# Reading a nanobody interface on thiamine diphosphokinase

Target, thiamine diphosphokinase from Rhodobacterales: MNAEIVHCEGGVTLLGGGIAAPADVANSLTIAPVLVAADGGADRALALGLMPAAVIGDMDSLSAAGRAALAGRLHPVAEQDSTDFGKCLRLVAARFYLCLGFTGLRLDHTLAALTELTTRPGQIVILIAEDEVIFRAPPRLALDLPLGTRLSLHPMGPASGRSTGLRWPIDGLAFAPESRTGTSNAVTGPVTLEIDGPMLVLLPKDQLSPVLHALLPPDVRGE

Starting nanobody: EVQLLESGGGLVQPGGSLRLSCAASGFTFSSYAMSWVRQAPGKGPEWVSGIAASEFFKYYADSVKGRFTISRDNSKNTLYLQMNSLRAEDTAVYYCARVIVGLPPDEVDYRGQGTLVTVSS

Predicted structure:
Amino acid sequence: MNAEIVHCEGGVTLLGGGIAAPADVANSLTIAPVLVAADGGADRALALGLMPAAVIGDMDSLSAAGRAALAGRLHPVAEQDSTDFGKCLRLVAARFYLCLGFTGLRLDHTLAALTELTTRPGQIVILIAEDEVIFRAPPRLALDLPLGTRLSLHPMGPASGRSTGLRWPIDGLAFAPESRTGTSNAVTGPVTLEIDGPMLVLLPKDQLSPVLHALLPPDVRGE
Amino acid sequence: EVQLLESGGGLVQPGGSLRLSCAASGFTFSSYAMSWVRQAPGKGPEWVSGIAASEFFKYYADSVKGRFTISRDNSKNTLYLQMNSLRAEDTAVYYCARVIVGLPPDEVDYRGQGTLVTVSS
Repeated sequence: MNAEIVHCEGGVTLLGGGIAAPADVANSLTIAPVLVAADGGADRALALGLMPAAVIGDMDSLSAAGRAALAGRLHPVAEQDSTDFGKCLRLVAARFYLCLGFTGLRLDHTLAALTELTTRPGQIVILIAEDEVIFRAPPRLALDLPLGTRLSLHPMGPASGRSTGLRWPIDGLAFAPESRTGTSNAVTGPVTLEIDGPMLVLLPKDQLSPVLHALLPPDVRGE
Repeated sequence: EVQLLESGGGLVQPGGSLRLSCAASGFTFSSYAMSWVRQAPGKGPEWVSGIAASEFFKYYADSVKGRFTISRDNSKNTLYLQMNSLRAEDTAVYYCARVIVGLPPDEVDYRGQGTLVTVSS
């Protein structure tokens, strides 16, 4: 029983119950205007004066006021084997996902969110944390970033690749969560990455626009 | 007070083109996704096209995809709809509409007075 609950031809903002600055939520909605709340994020959305198009989860944490305000938009999911973040990614069809409120409180929830970034390679999923944007590196990635920008790589499984435009090239290095867990690097010119395996890219939060330009096909960007 | 004022409608032959404009005031235009909705005589409203606040994303109903282009100029608080290859079934009053924040582009809270587009031989 995995019918899509929301079908959006563009971007979706997913909001969870973790840490999400109101300014980040507002900025995300200017880019990805359809709001979906994961369970714990629904009361957050209402507190911000926002109407989510859908709420996905078991609804146990939603206030009585929230249930009344969101009647007709609640989508209880009986499955117990997946995170609320994972449920949203499965049940919401969109060209890309800007995801807030899935990090910053419980570490196990943060780790689960990072894992979800690697499990659906056909989806463009960008996690917006307190200070960083995080996404899975596609097999080939080109980024146009200011010189000196911090760029971090973190493997979620065995990974390797080649790079240009970084102070410390990654060529010839073998990454894994249990050994070489990643590098904090710096931009020295136009960045290219060729990555084999599940590698996360972490960039300062103010680099969201370059990330979108690098990850999204021209038709999604309105070209 | 939210105000949306459409212009650019008129009579055009099939295959022709028109460009609609919508002047927005009374709200922070650059913070809202916007849509065009049309209503043909004797029919209910039909969502036509939408655009995210950031100009980055554009949406189209299947009936107009490839023929219509939505755009916006946030510095001028103006929404546009370029309509090419017009057909008789495009005849309608076209409304500029503001999308409710967080909701899909066909869920609107304000619309303008409308501008009539007539496609006729």

The binder's CDR2 loop meets helical target residues Thr30, Ile31, Leu212 and Val220, along with nearby Pro33 and Phe96. CDR3 lies against target Leu35 in a strand and Met51, Ala53 and Arg73 in loops. Numbering runs sequentially along each chain, without an antibody scheme.

All structures here are computed rather than measured, so every binding outcome is a prediction. Each candidate edits the baseline, meaning the best binder so far.

## The CDR2 and CDR3 footprints

Problem: What are tyrosine in place of Phe57 and aspartate in place of Gly102 likely to do to binding?

Solution: They likely diminish it greatly, so the baseline stays. Binder Phe57 rests against target Ile31, Phe96, Leu216 and Val220, while binder Gly102 shares a backbone hydrogen bond with target Leu35. A charged side chain might crowd that close approach, but the candidate has no reliable pose to confirm this.

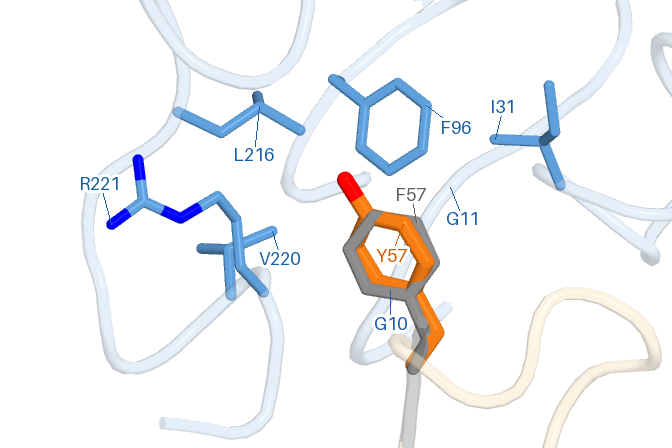
Tyrosine (orange) in place of Phe57 (gray) is overlaid on the baseline pose near target Ile31, Phe96 and Val220 (blue). These views use one predicted model apiece and draw its polar contacts as dashes; a bond that most other predictions lack is treated as absent in the text.

Problem: Do serine in place of Leu103 and glycine in place of Pro104 compromise recognition of the target?

Solution: Yes, predicted recognition suffers badly, and neither edit is kept. Binder Leu103 nestles against target Met51, Ala53 and Arg73, and binder Pro104 touches the same alanine. The candidate's placement is uncertain, but it plausibly loses both nonpolar contact and loop stiffness.

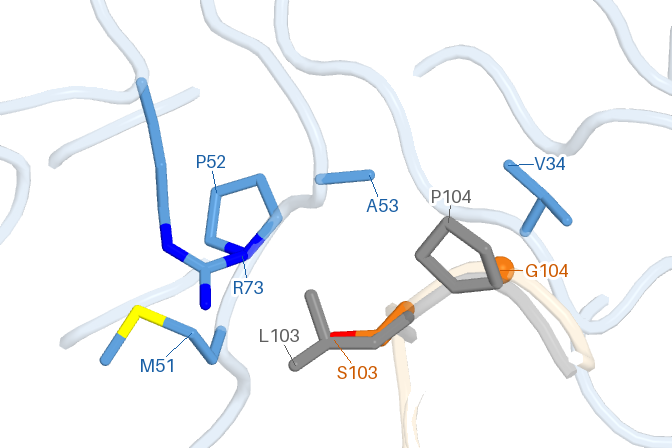
Serine in place of Leu103 and glycine in place of Pro104 appear beside target Met51, Ala53 and Arg73.

Problem: Is it true that tryptophan in place of Phe56 and aspartate in place of Glu107 would leave binding unaffected?

Solution: No, predicted binding drops sharply, and the baseline stands. Binder Phe56 fits against target Leu212, His213, Leu216 and Arg221, and binder Glu107 forms a salt bridge with target Arg73. Tryptophan may be too large or aspartate too short, though their contacts cannot be assigned.

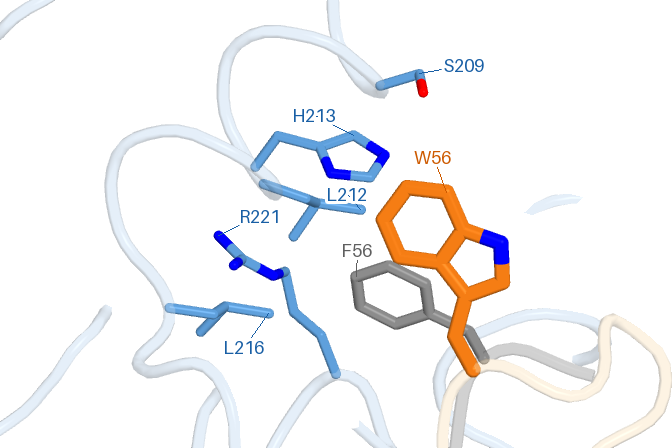
Tryptophan in place of Phe56 is overlaid on the baseline pose near target Leu212, His213, Leu216 and Arg221.

## CDR2 around target Thr30 and Val220

Problem: How does a candidate with tyrosine in place of both Ala52 and Phe57 compare with the baseline?

Solution: It probably underperforms by a wide margin and is set aside. Binder Ala52 sits against target Pro33, where an aromatic ring may lack room. Position 57 also gains a hydroxyl beside nonpolar target residues, and no dependable pose separates these effects.

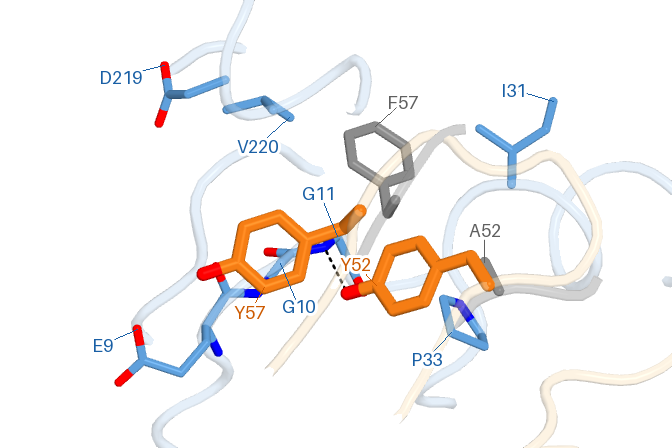
Tyrosines in place of Ala52 and Phe57 appear with target Gly10, Ile31, Pro33 and Val220.

Problem: Is binding enhanced by glycine in place of binder Ala53 together with tyrosine in place of Phe57?

Solution: Yes, predicted binding is enhanced, and this becomes the baseline. Where alanine rested against target Thr30, glycine makes a backbone hydrogen bond to it. Binder Tyr57 keeps target Val220 but trades its other partners for Glu9 and Gly10, hydrogen bonding to the Glu9 backbone. Binder Ala33 also gains contact with target Pro33.

Removing the methyl group may let CDR2 settle closer. Asp102 and Tyr52 now look like the earlier liabilities, although Tyr57 might work only alongside Gly53.

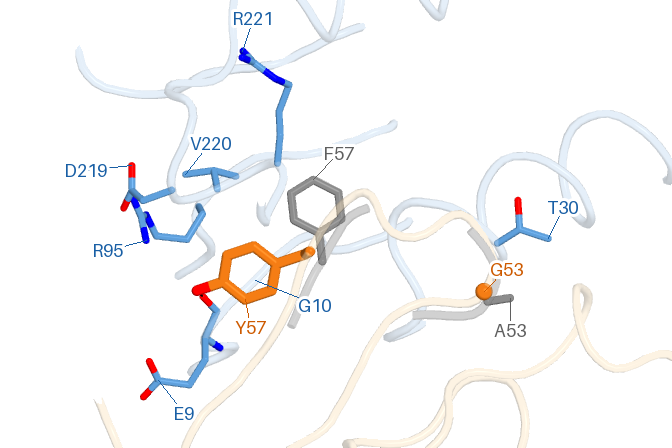
Glycine in place of binder Ala53 and tyrosine in place of Phe57 appear with target Glu9, Gly10, Thr30 and Val220.

Problem: With isoleucine in place of Ser54 and glutamine in place of Tyr57, would binding be weaker or stronger?

Solution: Stronger, most likely, and both edits carry forward. Binder Ile54 gives up serine's side-chain hydrogen bond to target Thr30 but keeps the backbone bond and packing. Binder Gln57 leaves target Glu9 and Gly10, hydrogen bonds to the backbones of Gly11 and Val220, and touches Phe96 and Val220. Its flexible amide seems suited to bridging these segments, though either edit could supply the gain.

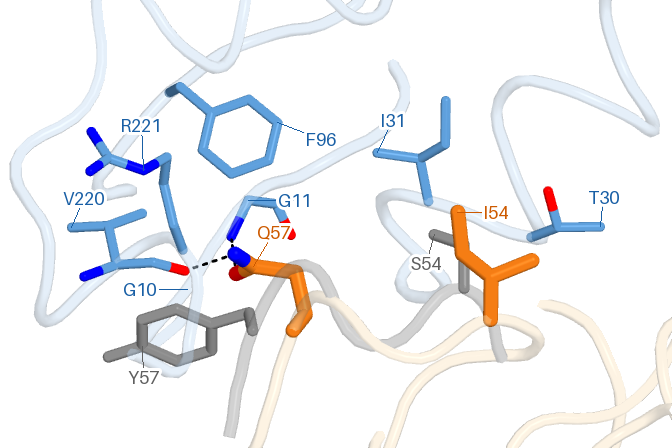
Isoleucine in place of Ser54 and glutamine in place of Tyr57 appear with target Gly11, Thr30, Phe96 and Val220.

## Packing near target Pro33 and Ile31

Problem: What are tryptophan in place of Ala33 and isoleucine in place of Pro104 likely to do to binding?

Solution: They likely diminish it severely, and both are dropped. Binder Ala33, in CDR1, touches target Pro33, while binder Pro104 touches target Ala53. The new contacts are unresolved, but tryptophan could overfill a tight space, and losing proline could reshape CDR3.

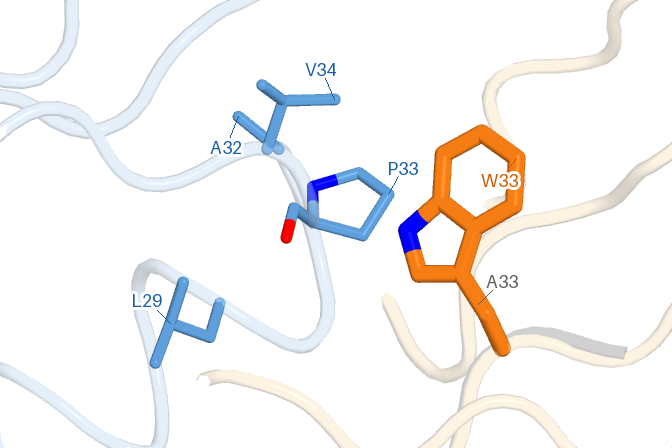
Tryptophan in place of Ala33 is overlaid on the baseline pose near target Ala32, Pro33 and Val34.

Problem: Do serine in place of Ile54 and glycine in place of Glu55 compromise recognition?

Solution: Yes, modeled recognition is heavily compromised, and the baseline holds. Binder Ile54 lies against target Thr30, whereas neighboring Glu55 has no consistent partner. Serine served at position 54 in earlier baselines, so the known contacts do not explain why this candidate finds no clear pose.

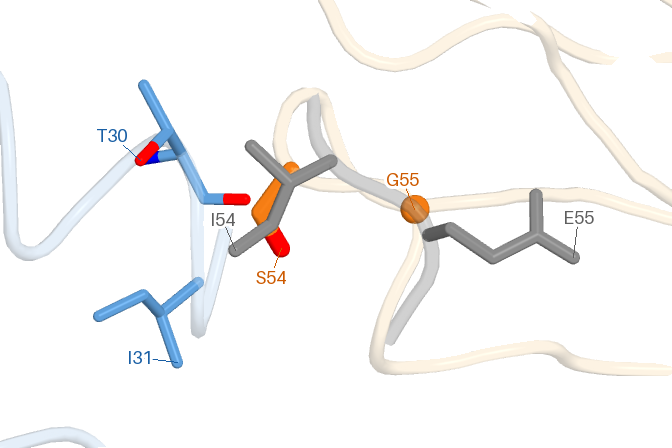
Serine in place of Ile54 and glycine in place of Glu55 are overlaid on the baseline pose near target Thr30 and Ile31.

## The CDR2 tip and the CDR3 backbone

Problem: Is it true that glycine in place of Phe56 and proline in place of Val101 would leave binding unaffected?

Solution: No, binding is expected to fall steeply, so the baseline is unchanged. Binder Phe56 now covers target Ile31, Phe96, Leu212, Leu216 and Arg221. Binder Val101 touches target Leu50 and shares a backbone hydrogen bond with Met51. No trustworthy pose emerges, but glycine would presumably leave the largely hydrophobic patch unfilled.

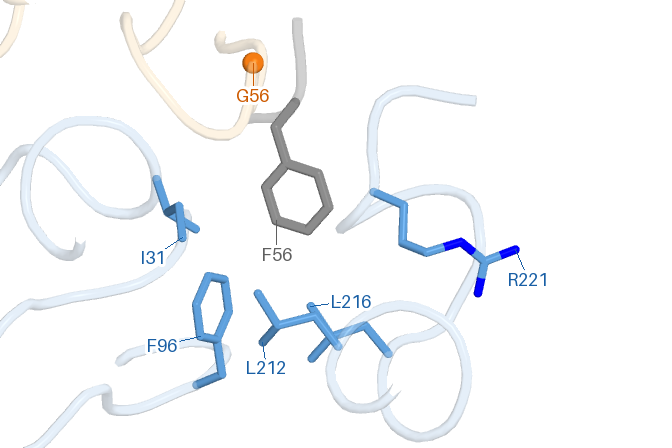
Glycine in place of Phe56 is overlaid on the baseline pose near target Ile31, Phe96, Leu212 and Leu216.

Problem: How does a candidate with glycine in place of Glu55 and proline in place of Val101 compare with the baseline?

Solution: It probably outperforms the baseline and replaces it. Binder position 55 still has no consistent partner, and Pro101 loses target Leu50 while keeping the backbone bond to Met51. The contacts do not explain the gain; perhaps glycine eases a turn or proline steadies CDR3. In hindsight, losing Ile54 and losing Phe56 are the likelier causes of the preceding two setbacks.

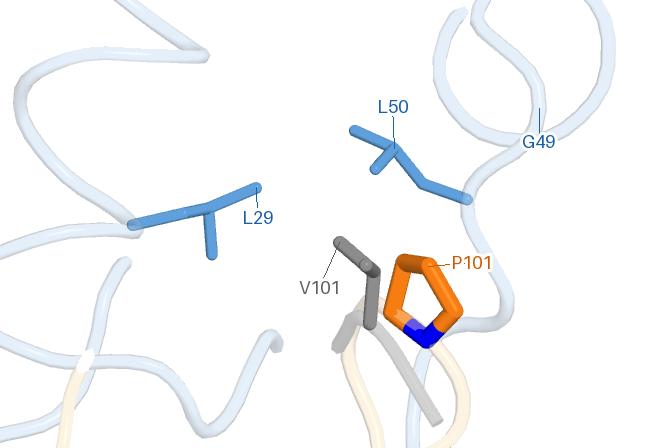
Proline in place of Val101 appears beside target Leu29, Gly49 and Leu50.

Problem: Is binding enhanced by leucine in place of Ile54 and threonine in place of Pro101?

Solution: No, predicted binding is greatly diminished, and neither edit stays. These binder positions make backbone hydrogen bonds to target Thr30 and Met51, respectively. Altered branching or a looser loop might disturb that geometry, but the candidate cannot be placed reliably.

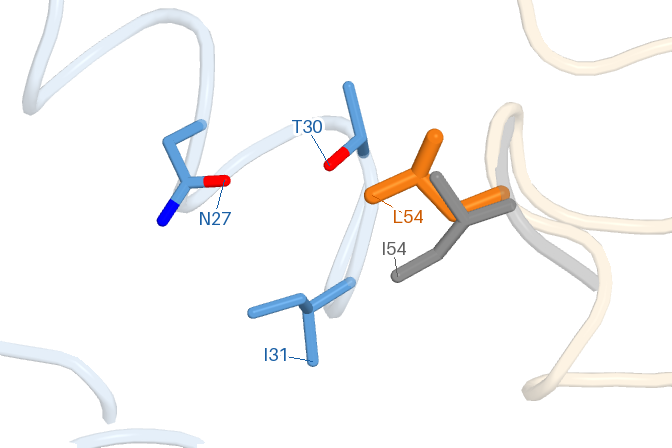
Leucine in place of Ile54 is overlaid on the baseline pose near target Asn27, Thr30 and Ile31.

Problem: With histidine in place of Ile54 and isoleucine in place of Phe56, would binding be weaker or stronger?

Solution: Weaker, most likely, so the baseline remains. Binder His54 preserves the contacts with target Thr30 and adds Ile31. Of phenylalanine's partners, however, binder Ile56 retains only target Arg221, and binder Tyr59 loses target Pro33. Isoleucine probably lacks the ring's reach, though histidine may share responsibility.

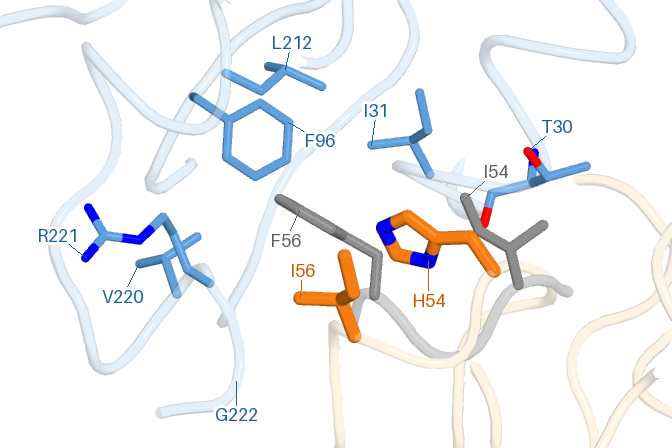
Histidine in place of Ile54 and isoleucine in place of Phe56 appear with target Thr30, Ile31, Phe96 and Arg221.

## Contacts at target Pro33 and Met51

Problem: What are tyrosine in place of Ala52 and methionine in place of Leu103 likely to do to binding?

Solution: They likely diminish it drastically and are discarded. With no credible pose, crowding of target Pro33 by tyrosine is again only a suspicion. Flexible methionine may also fit target Met51, Ala53 and Arg73 less snugly than branched leucine.

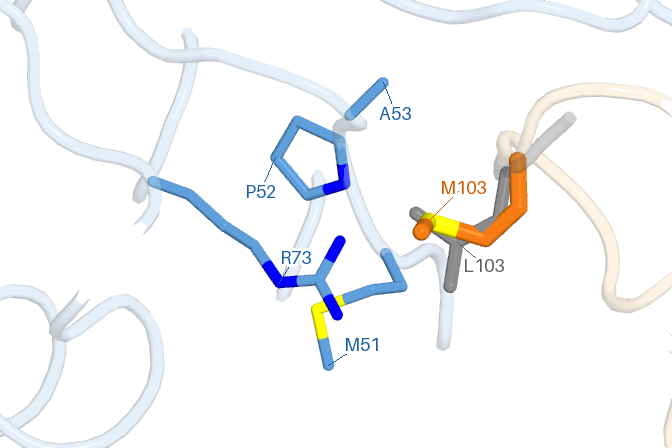
Methionine in place of Leu103 appears beside target Met51, Pro52, Ala53 and Arg73.

Problem: Do alanine in place of Gly53 and proline in place of Tyr59 compromise recognition?

Solution: Yes, predicted recognition is far poorer, and the baseline is retained. Binder Gly53 hydrogen bonds to the target Thr30 backbone, and binder Tyr59 leans on target Pro33. The new arrangement is uncertain, but a methyl group could hinder that bond, while proline removes the aromatic ring and may distort the backbone.

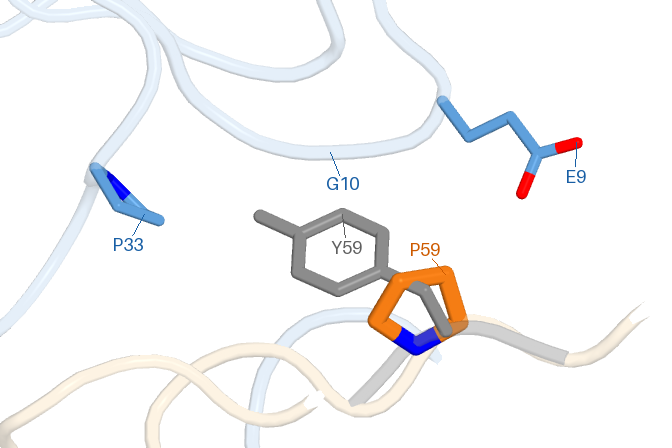
Proline in place of Tyr59 is overlaid on the baseline pose near target Glu9, Gly10 and Pro33.

## The whole interface

The best design overall: EVQLLESGGGLVQPGGSLRLSCAASGFTFSSYAMSWVRQAPGKGPEWVSGIAGIGFQKYYADSVKGRFTISRDNSKNTLYLQMNSLRAEDTAVYYCARVIPGLPPDEVDYRGQGTLVTVSS

It carries Gly53, Ile54, Gly55, Gln57 and Pro101, has a confidently modeled interface, and is predicted to bind far better than the start.

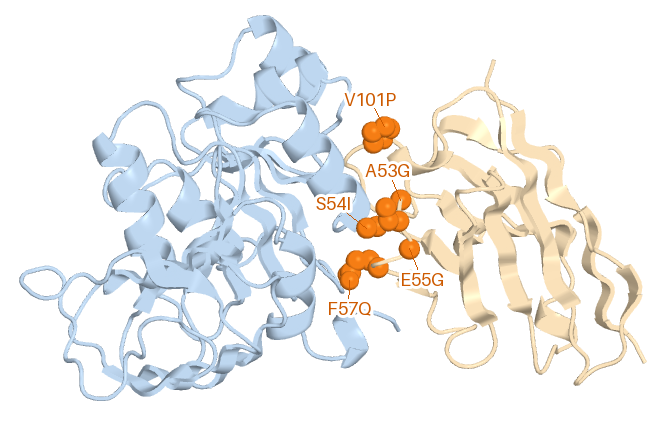
The final complex shows the target in pale blue and the binder in pale orange, with side chains that differ from the start as orange spheres.

In CDR2, the predictions favor phenylalanine at 56 against the target's hydrophobic patch and glutamine at 57 bridging the target backbone at Gly11 and Val220. They favor small alanines at 33 and 52 plus Tyr59 around target Pro33, with Gly53 and Ile54 along target Thr30. In CDR3, they favor Pro101 and Gly102 for backbone pairing, Leu103 and Pro104 for nonpolar packing, and Glu107 reaching target Arg73.

Because the edits come in pairs, each preference is an inference. On that basis, the predictions argue against bulky rings at binder positions 33 and 52, resizing Phe56, aspartate at 102, proline at 59, and stripping CDR3 of its packing or stiffness.